# Mutating a minibinder against a RelE/ParE family toxin

The binder covered a largely helical surface of a bacterial type II toxin-antitoxin system RelE/ParE family toxin. There, a leucine-rich helix and neighbouring strand residues formed a hydrophobic patch rimmed by charged side chains, which the binder met with its first and third helices. Every structure and binding effect described here was a computational prediction, not a measurement.

Target sequence: MSCIILKTRHFHRWARKAGLSDRALFHAVIEMSNGLIDADLGGGVVKKRIALPGQGKRGSTRTLLATNRDDRWIFVFGFEKHDRANVAVKELEALKLLAGDLLALNAAQISEALDSGNLLEVSDEACES

Starting binder: MTFEEFIDKFIDYLENRRSAEELKELREELLKVEEKGSSKEMLSHLIEAAIMLFEMKEKEAAQ

Computed backbone of the complex, before any changes:
């Protein structure tokens, strides 16, 4: 299966502070591609819990993604459950509008976003020697 | 402006395809919103993504 796994720049900064590696994000996408999501929020938005090191799958982080459930997976926002319990209705409404735009990007637009650093690719860092 | 007024305006801008420049002005208003915690953080993440998306569309439209 060929797919594109991305994250926004702000998600990247949050993930680094939270201790979430690209490897953890990559594995979460593999799980989601096999149907293991925590919630389908509609509009191309899904929620996935991702374990922090030493905490198992019931870890404290939640991530929100824009995805077509196929070849595009974009991490947009992450939070820990002690910081907030859920996403408010209007926050989700805004996120769904953005998810539509993110999923409509073509290859040239994705390349431009990567060049500007506004999107970053999620890669398996173990593949580089 | 209030937090509620901000998010309503942000949604309106997204739905009605306002300019990236208008979104940047709206981003500055977020700094003044009297709201604490993760809601302000989430909207900050979302508006930055919106600005990127709107700038890319405007660039293509100018070609």
């Amino acid at each position: 299966m060929s797919c594109i796994i991305l994250k926004t720049r702000h998600f990247h900064r949050w993930a680094r502070k939270a201790g979430l590696s690209d490897r953890a994000l990559f594995h979460a996408v593999i799980e989601m591609s096999n149907g293991l999501i925590d919630a389908d929020l509609g509009g191309g938005v899904v929620k996935k819990r991702i374990a922090l090191p030493g905490q198992g799958k019931r870890g404290s982080t939640r991530t929100l993604l824009a995805t077509n459930r196929d070849d595009r997976w974009i991490f947009v926002f992450g939070f820990e459950k002690h910081d907030r319990a859920n996403v408010a209705v209007k926050e989700l409404e805004a996120l769904k509008l953005l998810a539509g735009d993110l999923l409509a990007l073509n290859a040239a637009q994705i390349s431009e976003a990567l060049d500007s650093g506004n999107l970053l690719e999620v890669s398996d860092e173990a593949c580089e020697s | 402006m209030t937090f509620e007024e901000f998010i309503d305006k942000f949604i309106d801008y997204l739905e009605n395809r306002r300019s990236a420049e208008e979104l940047k002005e709206l981003r500055e208003e977020l700094l003044k919103v009297e709201e604490k915690g993760s809601s302000k953080e989430m909207l900050s993440h979302l508006i930055e993504a919106a600005i990127m998306l709107f700038e890319m569309k405007e660039k293509e439209a100018a070609q």

All mutations were in the 63-residue binder. Residues numbered above 63 belong to the target, and lower-numbered target residues are labelled as such. The starting binder served as the first running best.

## Ile7 to Gln, Asp8 to Ser, Ser38 to Ile, Glu41 to Thr

In helix 1, Ile7 lay against target Lys90 and Glu91, and Asp8 paired with Lys90. In helix 3, Ser38 hydrogen-bonded to Arg84, and Glu41 grazed target Trp14 and Phe77. Predicted binding hardly changed, so the start was kept. Ile38 reached Phe77, Phe79, Asp83 and Arg84, perhaps offsetting the lost hydrogen bond and salt bridge.

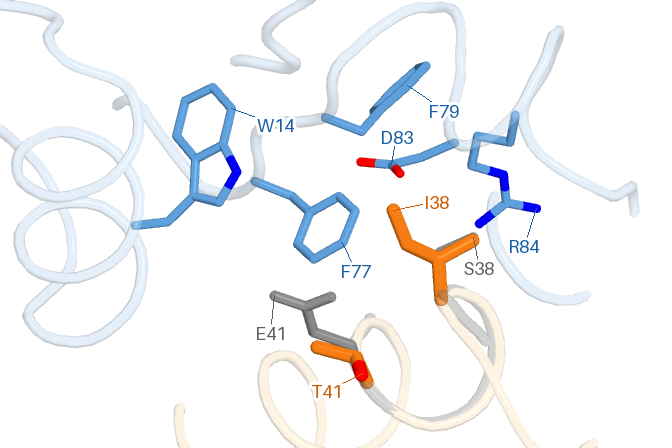
Ser38 to Ile and Glu41 to Thr (old side chains gray, new orange), with target Phe77, Phe79 and Arg84 in blue. Only one of the repeated predictions is pictured each time, with dashes for its possible hydrogen bonds; the discussion ignores those that don't recur across predictions.

## Asp8 to Gly, His45 to Phe, Leu46 to Val

Asp8 bridged to Lys90, while in helix 3, His45 touched target His10 and Phe77, and Leu46 met Leu95 and Leu98. The mutant was predicted to weaken binding and was dropped. Phe45 and Val46 kept those partners, but both salt bridges to Lys90 disappeared. Glycine may also have loosened helix 1.

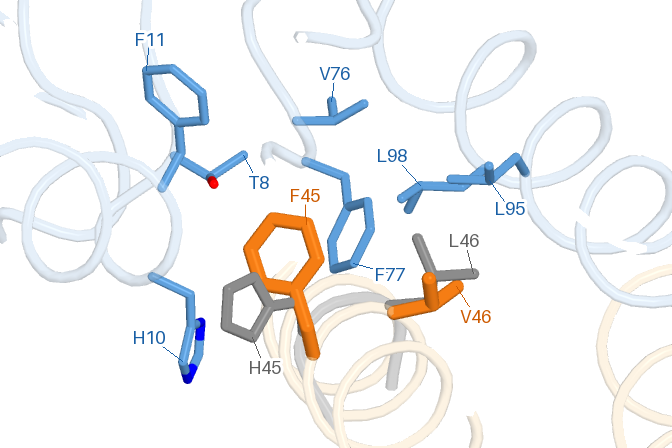
His45 to Phe and Leu46 to Val, with target His10, Phe77, Leu95 and Leu98.

## Glu4 to Asp, Asp8 to Ser, Ser38 to Ile, Leu46 to Phe

Glu4 and Asp8 shared Lys90, Ser38 bonded to Arg84, and Leu46 rested on Leu95 and Leu98. With predicted binding about level, the start remained. Phe46 additionally reached Val76, a gain possibly cancelled by trading the Asp8 salt bridge for a hydrogen bond.

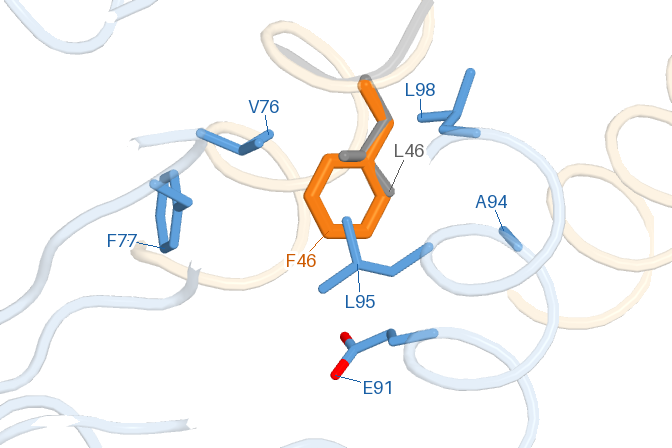
Leu46 to Phe, with target Val76, Leu95 and Leu98.

## Glu15 to Asp, Glu41 to Asp, Leu46 to Ala, Phe54 to Trp

Glu15 touched Leu97 near the like-charged Glu93, and Leu46 met Leu95 and Leu98. Glu41 skimmed target Trp14 and Phe77, and Phe54 skimmed Asp101. These mutations were predicted to weaken binding and were discarded. Trp54 settled against Asp101, but Ala46 and Asp15 scarcely reached their leucines, probably leaving the hydrophobic patch underfilled.

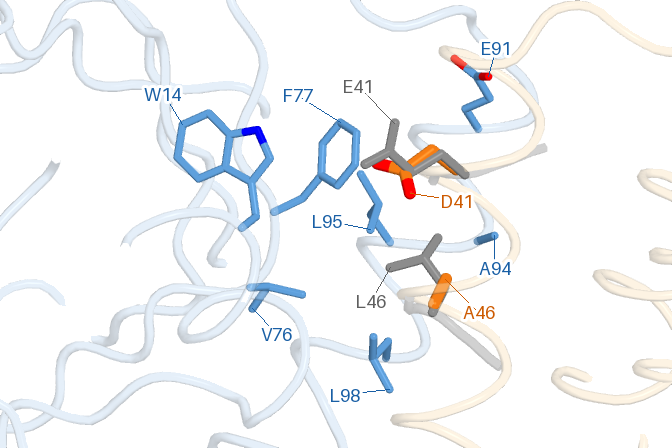
Leu46 to Ala and Glu41 to Asp, with target Phe77, Leu95 and Leu98.

## Phe10 to Leu, Ile11 to Gln, Glu41 to Ile, His45 to Gln

Phe10 and Ile11 covered Ala94 from helix 1, with Ile11 also meeting Lys90 and Glu93. Glu41 grazed Phe77, and His45 touched target His10 and Phe77. The set was predicted to weaken binding greatly and was rejected. Gln45 kept both partners, but Leu10 and Gln11 no longer covered Ala94, the likeliest cost.

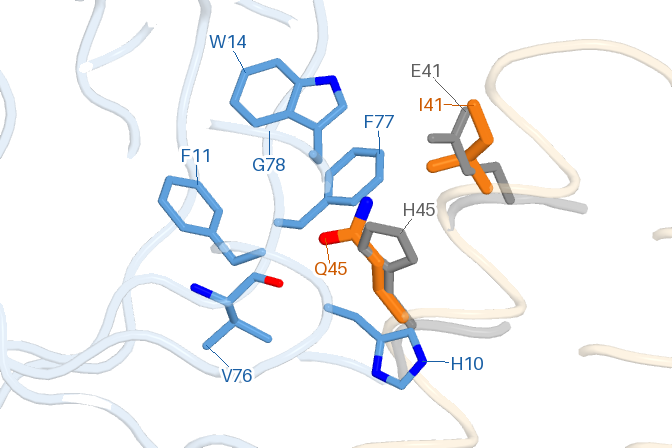
His45 to Gln and Glu41 to Ile, with target His10, Trp14 and Phe77.

## Glu4 to Asp, Ile7 to Gln, Leu46 to Phe, Lys59 to Arg

Glu4 and Ile7 contacted Lys90, Leu46 met Leu95 and Leu98, and Lys59, late in helix 3, paired with Glu112. Predicted to strengthen binding, this mutant became the running best. Phe46 spread across Val76, Phe77 and both leucines, while Arg59 preserved the salt bridge. Fuller hydrophobic packing may have helped, although Phe46 had brought no net gain in different company.

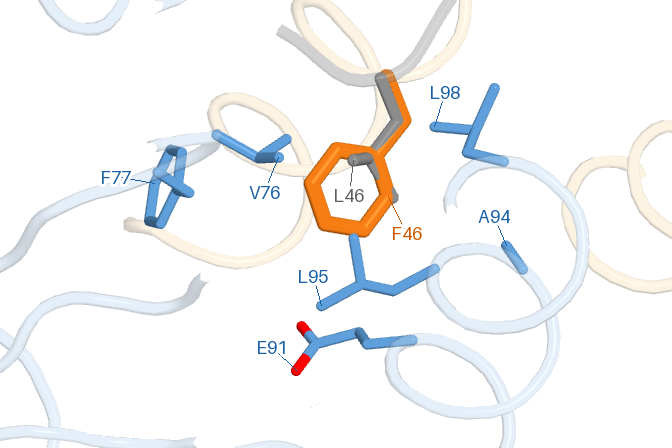
Leu46 to Phe, with target Val76, Phe77, Leu95 and Leu98.

## Asp12 to Ser, His45 to Gln, Ala49 to Ile

Asp12 had no lasting target partner, His45 hydrogen-bonded to target His10, and Ala49, midway along helix 3, only brushed Leu98. The trio was predicted to strengthen binding and was carried forward. Gln45 touched target His10 and Phe77, and Ile49 reached target Thr8, Leu98 and Leu102, plausibly filling space that alanine had left empty.

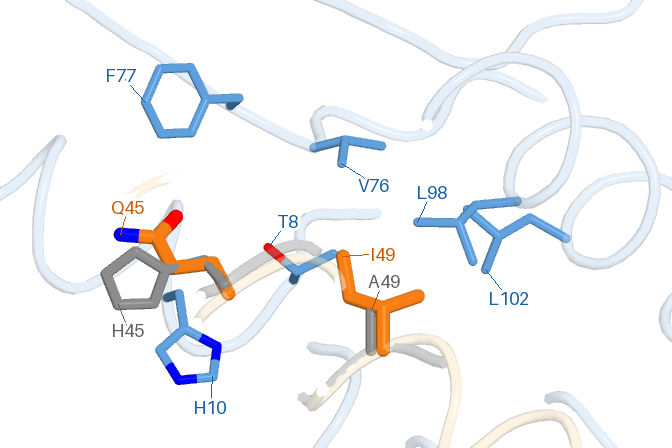
His45 to Gln and Ala49 to Ile, with target Thr8, His10, Leu98 and Leu102.

## Gln7 to Ile, Phe46 to Leu, Lys57 to Ala

Gln7 leaned on Lys90, Phe46 covered Ala94, Leu95 and Leu98, and Lys57 grazed Asp101. Binding was predicted to stay much the same, and the running best stood. Leu46 retained only Leu98, suggesting that the aromatic ring was dispensable in this setting.

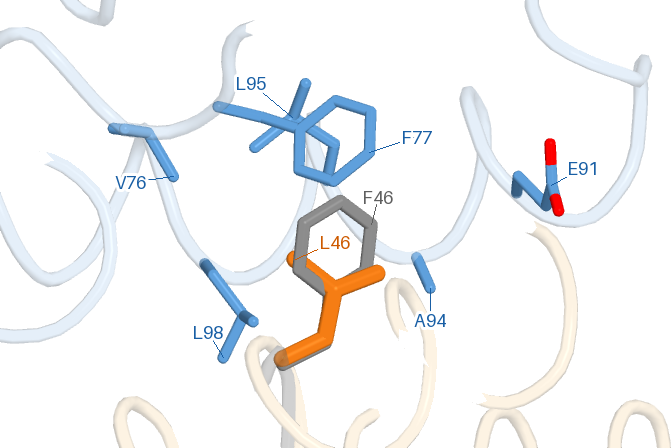
Phe46 to Leu, with target Ala94, Leu95 and Leu98.

## Gln7 to Leu, Gln45 to His, Lys57 to Ala

Gln7 touched Lys90, Gln45 met target His10 and Phe77, and Lys57 scarcely reached Asp101. No real change in binding was predicted, and nothing was adopted. Leu7 added Glu91, while His45 lost Phe77. Tolerance of histidine hinted that the earlier gain owed more to Ile49 than to Gln45.

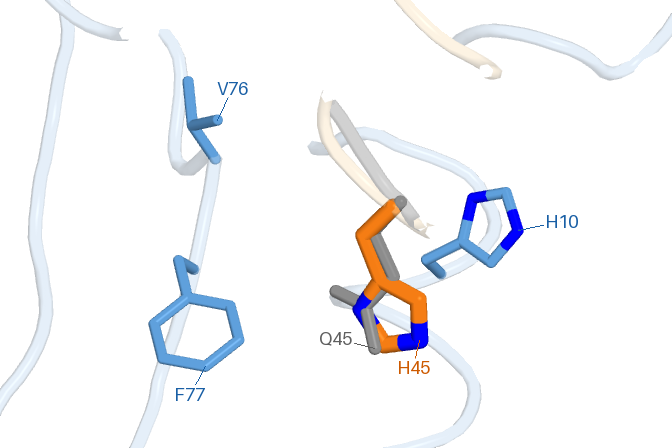
Gln45 to His, with target His10, Val76 and Phe77.

## Phe10 to Tyr, Ser38 to Phe, Leu53 to Ile

Phe10 covered Ala94, Ser38 bonded to Arg84, and Leu53 in helix 3 sat among Asp101, Leu102 and Leu105. The combination, predicted to weaken binding, was set aside. Tyr10 and Ile53 kept their partners, and Phe38 exchanged the hydrogen bond for packing. Contacts slipped at Leu14 and Met52, so added bulk may have shifted the binder.

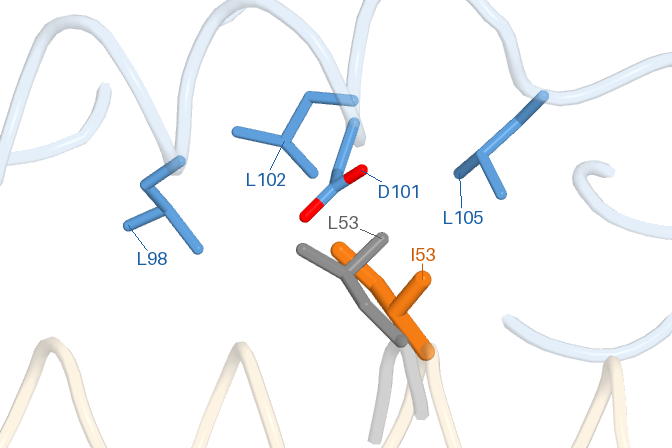
Leu53 to Ile, with target Asp101, Leu102 and Leu105.

## Leu14 to Trp, Met52 to Val, Leu53 to Trp, Glu60 to Thr

Leu14 met Leu97 and Leu98, Met52 met Asn118 and Leu119, Leu53 touched Asp101, Leu102 and Leu105, and Glu60 hydrogen-bonded to Gln109. This mutant was predicted to weaken binding sharply and went no further. Both tryptophans found new partners, but Val52 lost Leu119, Ile11 lost Ala94 and Phe46 lost Leu98. The large rings probably disturbed the central packing.

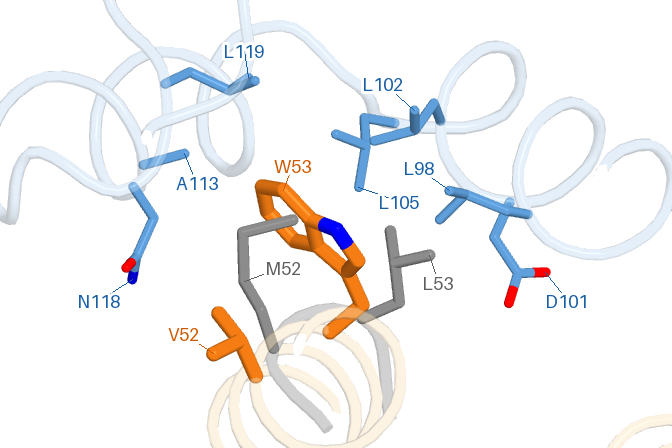
Leu53 to Trp and Met52 to Val, with target Leu102, Asn118 and Leu119.

## Phe3 to Ile, Val33 to Ser, Glu48 to Asp

Phe3 in helix 1 and Val33 in a loop made no persistent target contact, while Glu48 in helix 3 rested against target His10. The mutations were predicted to strengthen binding, and all three joined the running best. Asp48 formed a salt bridge with target Arg9 and a hydrogen bond with target His10. Its shorter chain seemed to position the carboxylate better, though the other mutations could have contributed indirectly.

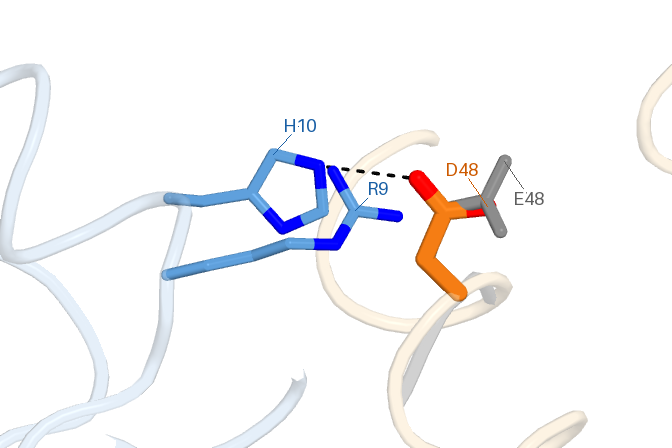
Glu48 to Asp, with target Arg9 and His10.

## Glu21 to Lys, Ser38 to Ile, Lys57 to Ala

Neither Glu21 in helix 2 nor Lys57 held the target, whereas Ser38 hydrogen-bonded to Arg84. Predicted binding was essentially unchanged, leaving the running best in place. Ile38 lay against Phe77 and Arg84, again apparently replacing polar contact with packing of similar worth.

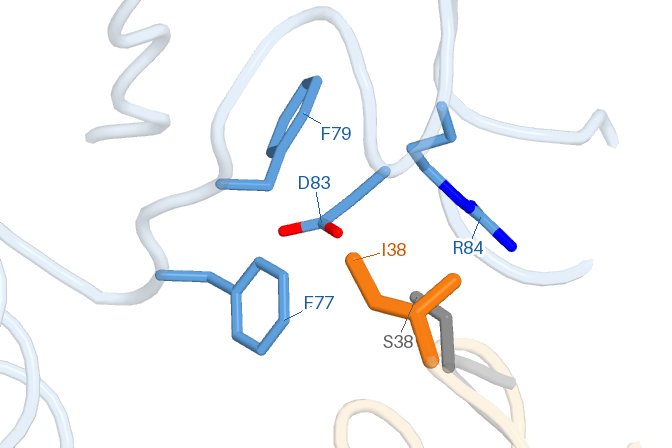
Ser38 to Ile, with target Phe77 and Arg84.

## Arg17 to Lys, Gln45 to Met, Met52 to Ile

Loop residue Arg17 paired with Asp101, Gln45 touched target His10 and Phe77, and Met52 met Asn118 and Leu119. Together the changes were predicted to weaken binding, so none was kept. Met45 held its partners, but Lys17 lost Asp101 and Ile52 lost Leu119, probably for lack of reach.

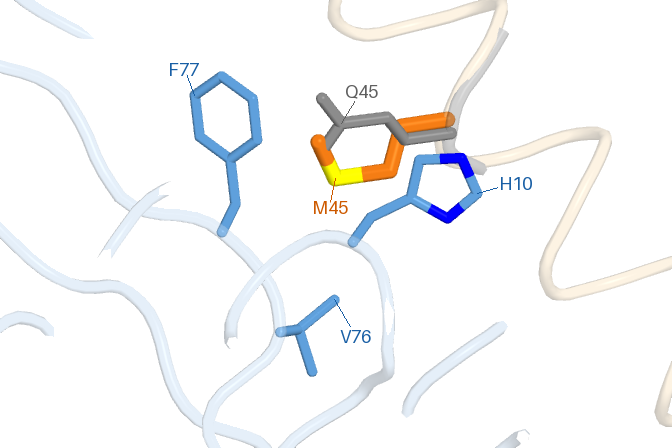
Gln45 to Met, with target His10, Val76 and Phe77.

## Asp4 to Trp, Phe10 to Tyr, Phe46 to Tyr

Asp4 bridged to Lys90, both phenylalanines touched Ala94, and Phe46 also covered Leu95 and Leu98. Predicted to weaken binding severely, the mutant was discarded. The tyrosines kept those contacts, but Trp4, Gln7 and Ile11 all lost hold of Lys90. Burying two hydroxyls in nonpolar surroundings may have added to the cost.

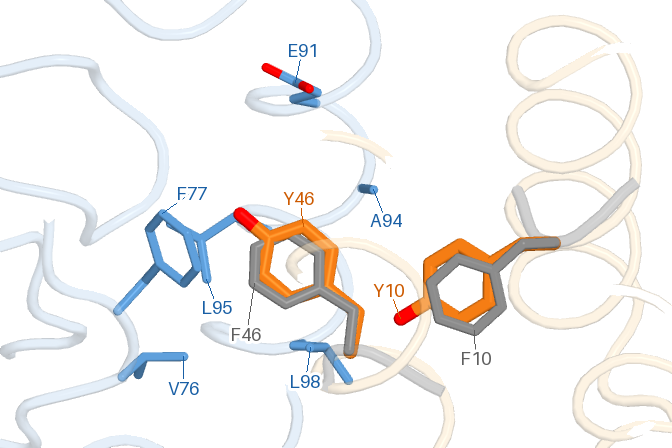
Phe46 to Tyr and Phe10 to Tyr, with target Ala94, Leu95 and Leu98.

## Phe46 to Ile, Asp48 to Glu, Leu53 to Ile

Phe46 covered Ala94, Leu95 and Leu98, Asp48 engaged target Arg9 and His10, and Leu53 met Asp101, Leu102 and Leu105. These swaps were predicted to weaken binding by a wide margin and were dropped. Ile46 shifted off Ala94 and Leu98, Glu48 lost target His10, and Ile53 lost Leu105. Shape apparently mattered even with charge and hydrophobicity conserved.

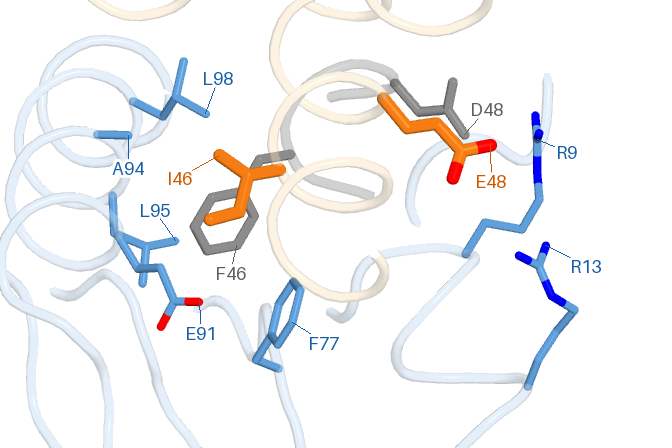
Phe46 to Ile and Asp48 to Glu, with target Arg9, Phe77 and Leu95.

## Asp4 to His, Ser38 to Ala, Leu53 to Ile

Asp4 paired with Lys90, Ser38 bonded to Arg84, and Leu53 touched Asp101, Leu102 and Leu105. The prediction showed little difference in binding, and the running best stayed. Both polar links vanished, suggesting that neither was essential. Ile53 lost Leu105, but Met56 picked it up. This tolerance pointed to positions 46 and 48 as the previous mutant's likelier liabilities.

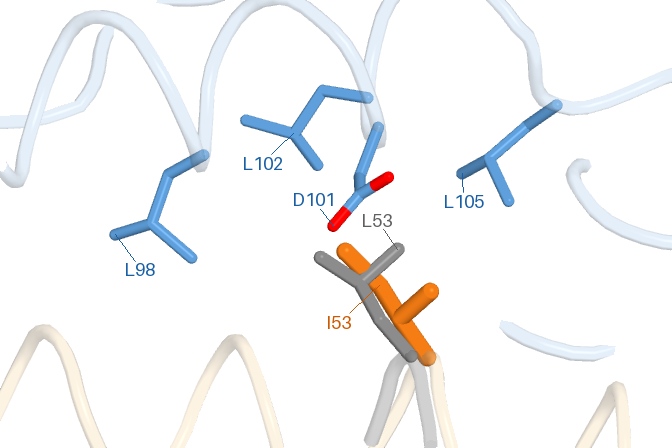
Leu53 to Ile, with target Asp101, Leu102 and Leu105.

## Asp4 to Asn, Ile11 to Leu, Met52 to Phe

Asp4 bridged to Lys90, Ile11 met Lys90, Glu93 and Ala94, and Met52 lay on Asn118 and Leu119. Predicted binding held roughly steady, and the mutant was not adopted. Leu11 and Phe52 kept their partners, with Phe52 adding Ala113. Preserved hydrophobic coverage probably cushioned the loss of salt bridges at positions 4 and 48.

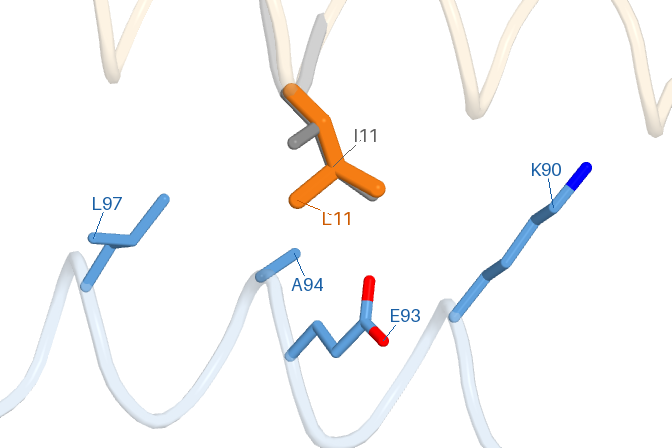
Ile11 to Leu, with target Lys90, Glu93 and Ala94.

## Asp8 to Tyr, Glu15 to Ile, Phe46 to Tyr

Asp8 paired with Lys90, Glu15 touched Leu97 close to Glu93, and Phe46 covered Ala94, Leu95 and Leu98. The mutant was predicted to weaken binding and was rejected. Ile15 removed the like-charge pairing and Tyr46 added Glu91, but positions 8 and 48 lost their salt bridges. Those losses, or a hydroxyl in the hydrophobic patch, could explain the decline.

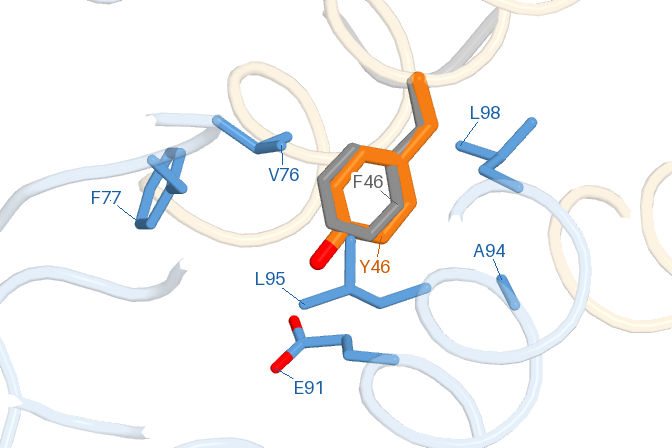
Phe46 to Tyr, with target Glu91, Ala94, Leu95 and Leu98.

## The overall best and what the target wants

The overall best came from the mutant combining Phe3 to Ile, Val33 to Ser and Glu48 to Asp. It inherited Asp4, Gln7, Ser12, Gln45, Phe46, Ile49 and Arg59. Its interface was modelled with confidence, and together the mutations were predicted to strengthen binding greatly over the start.

Final binder: MTIDEFQDKFISYLENRRSAEELKELREELLKSEEKGSSKEMLSQFIDIAIMLFEMKEREAAQ

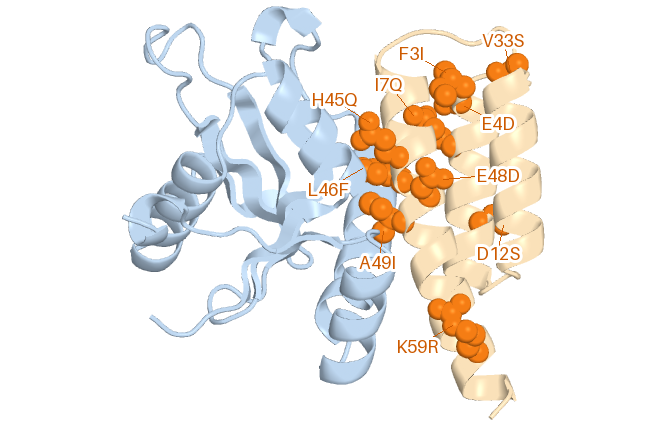
The final complex, with the target pale blue, the binder pale orange and side chains differing from the start as orange spheres.

The predictions favored close hydrophobic coverage of target Ala94, Leu95, Leu98 and Leu102. In helix 1, that meant Phe10, Ile or Leu at 11, and Leu14. In helix 3, it meant Phe or Leu at 46, Ile49, and Leu or Ile at 53, flanked by Met42 against Phe77 and by Met or Phe at 52 to reach Leu119.

Around the rim, the favored design had complementary charges: Asp48 by target Arg9 and His10, Arg17 by Asp101, an acid near Lys90 and a base by Glu112. Position 45 accepted His or Gln, and positions 4, 7, 38 and 57 tolerated varied side chains.

The predictions disfavored mutants with small or beta-branched residues at 46, tyrosine at 10 or 46, tryptophan at 14 and 53, shortened reach at 17 or 52, or an uncovered Ala94. Because mutations always came in groups, each of these single-position preferences remained an inference.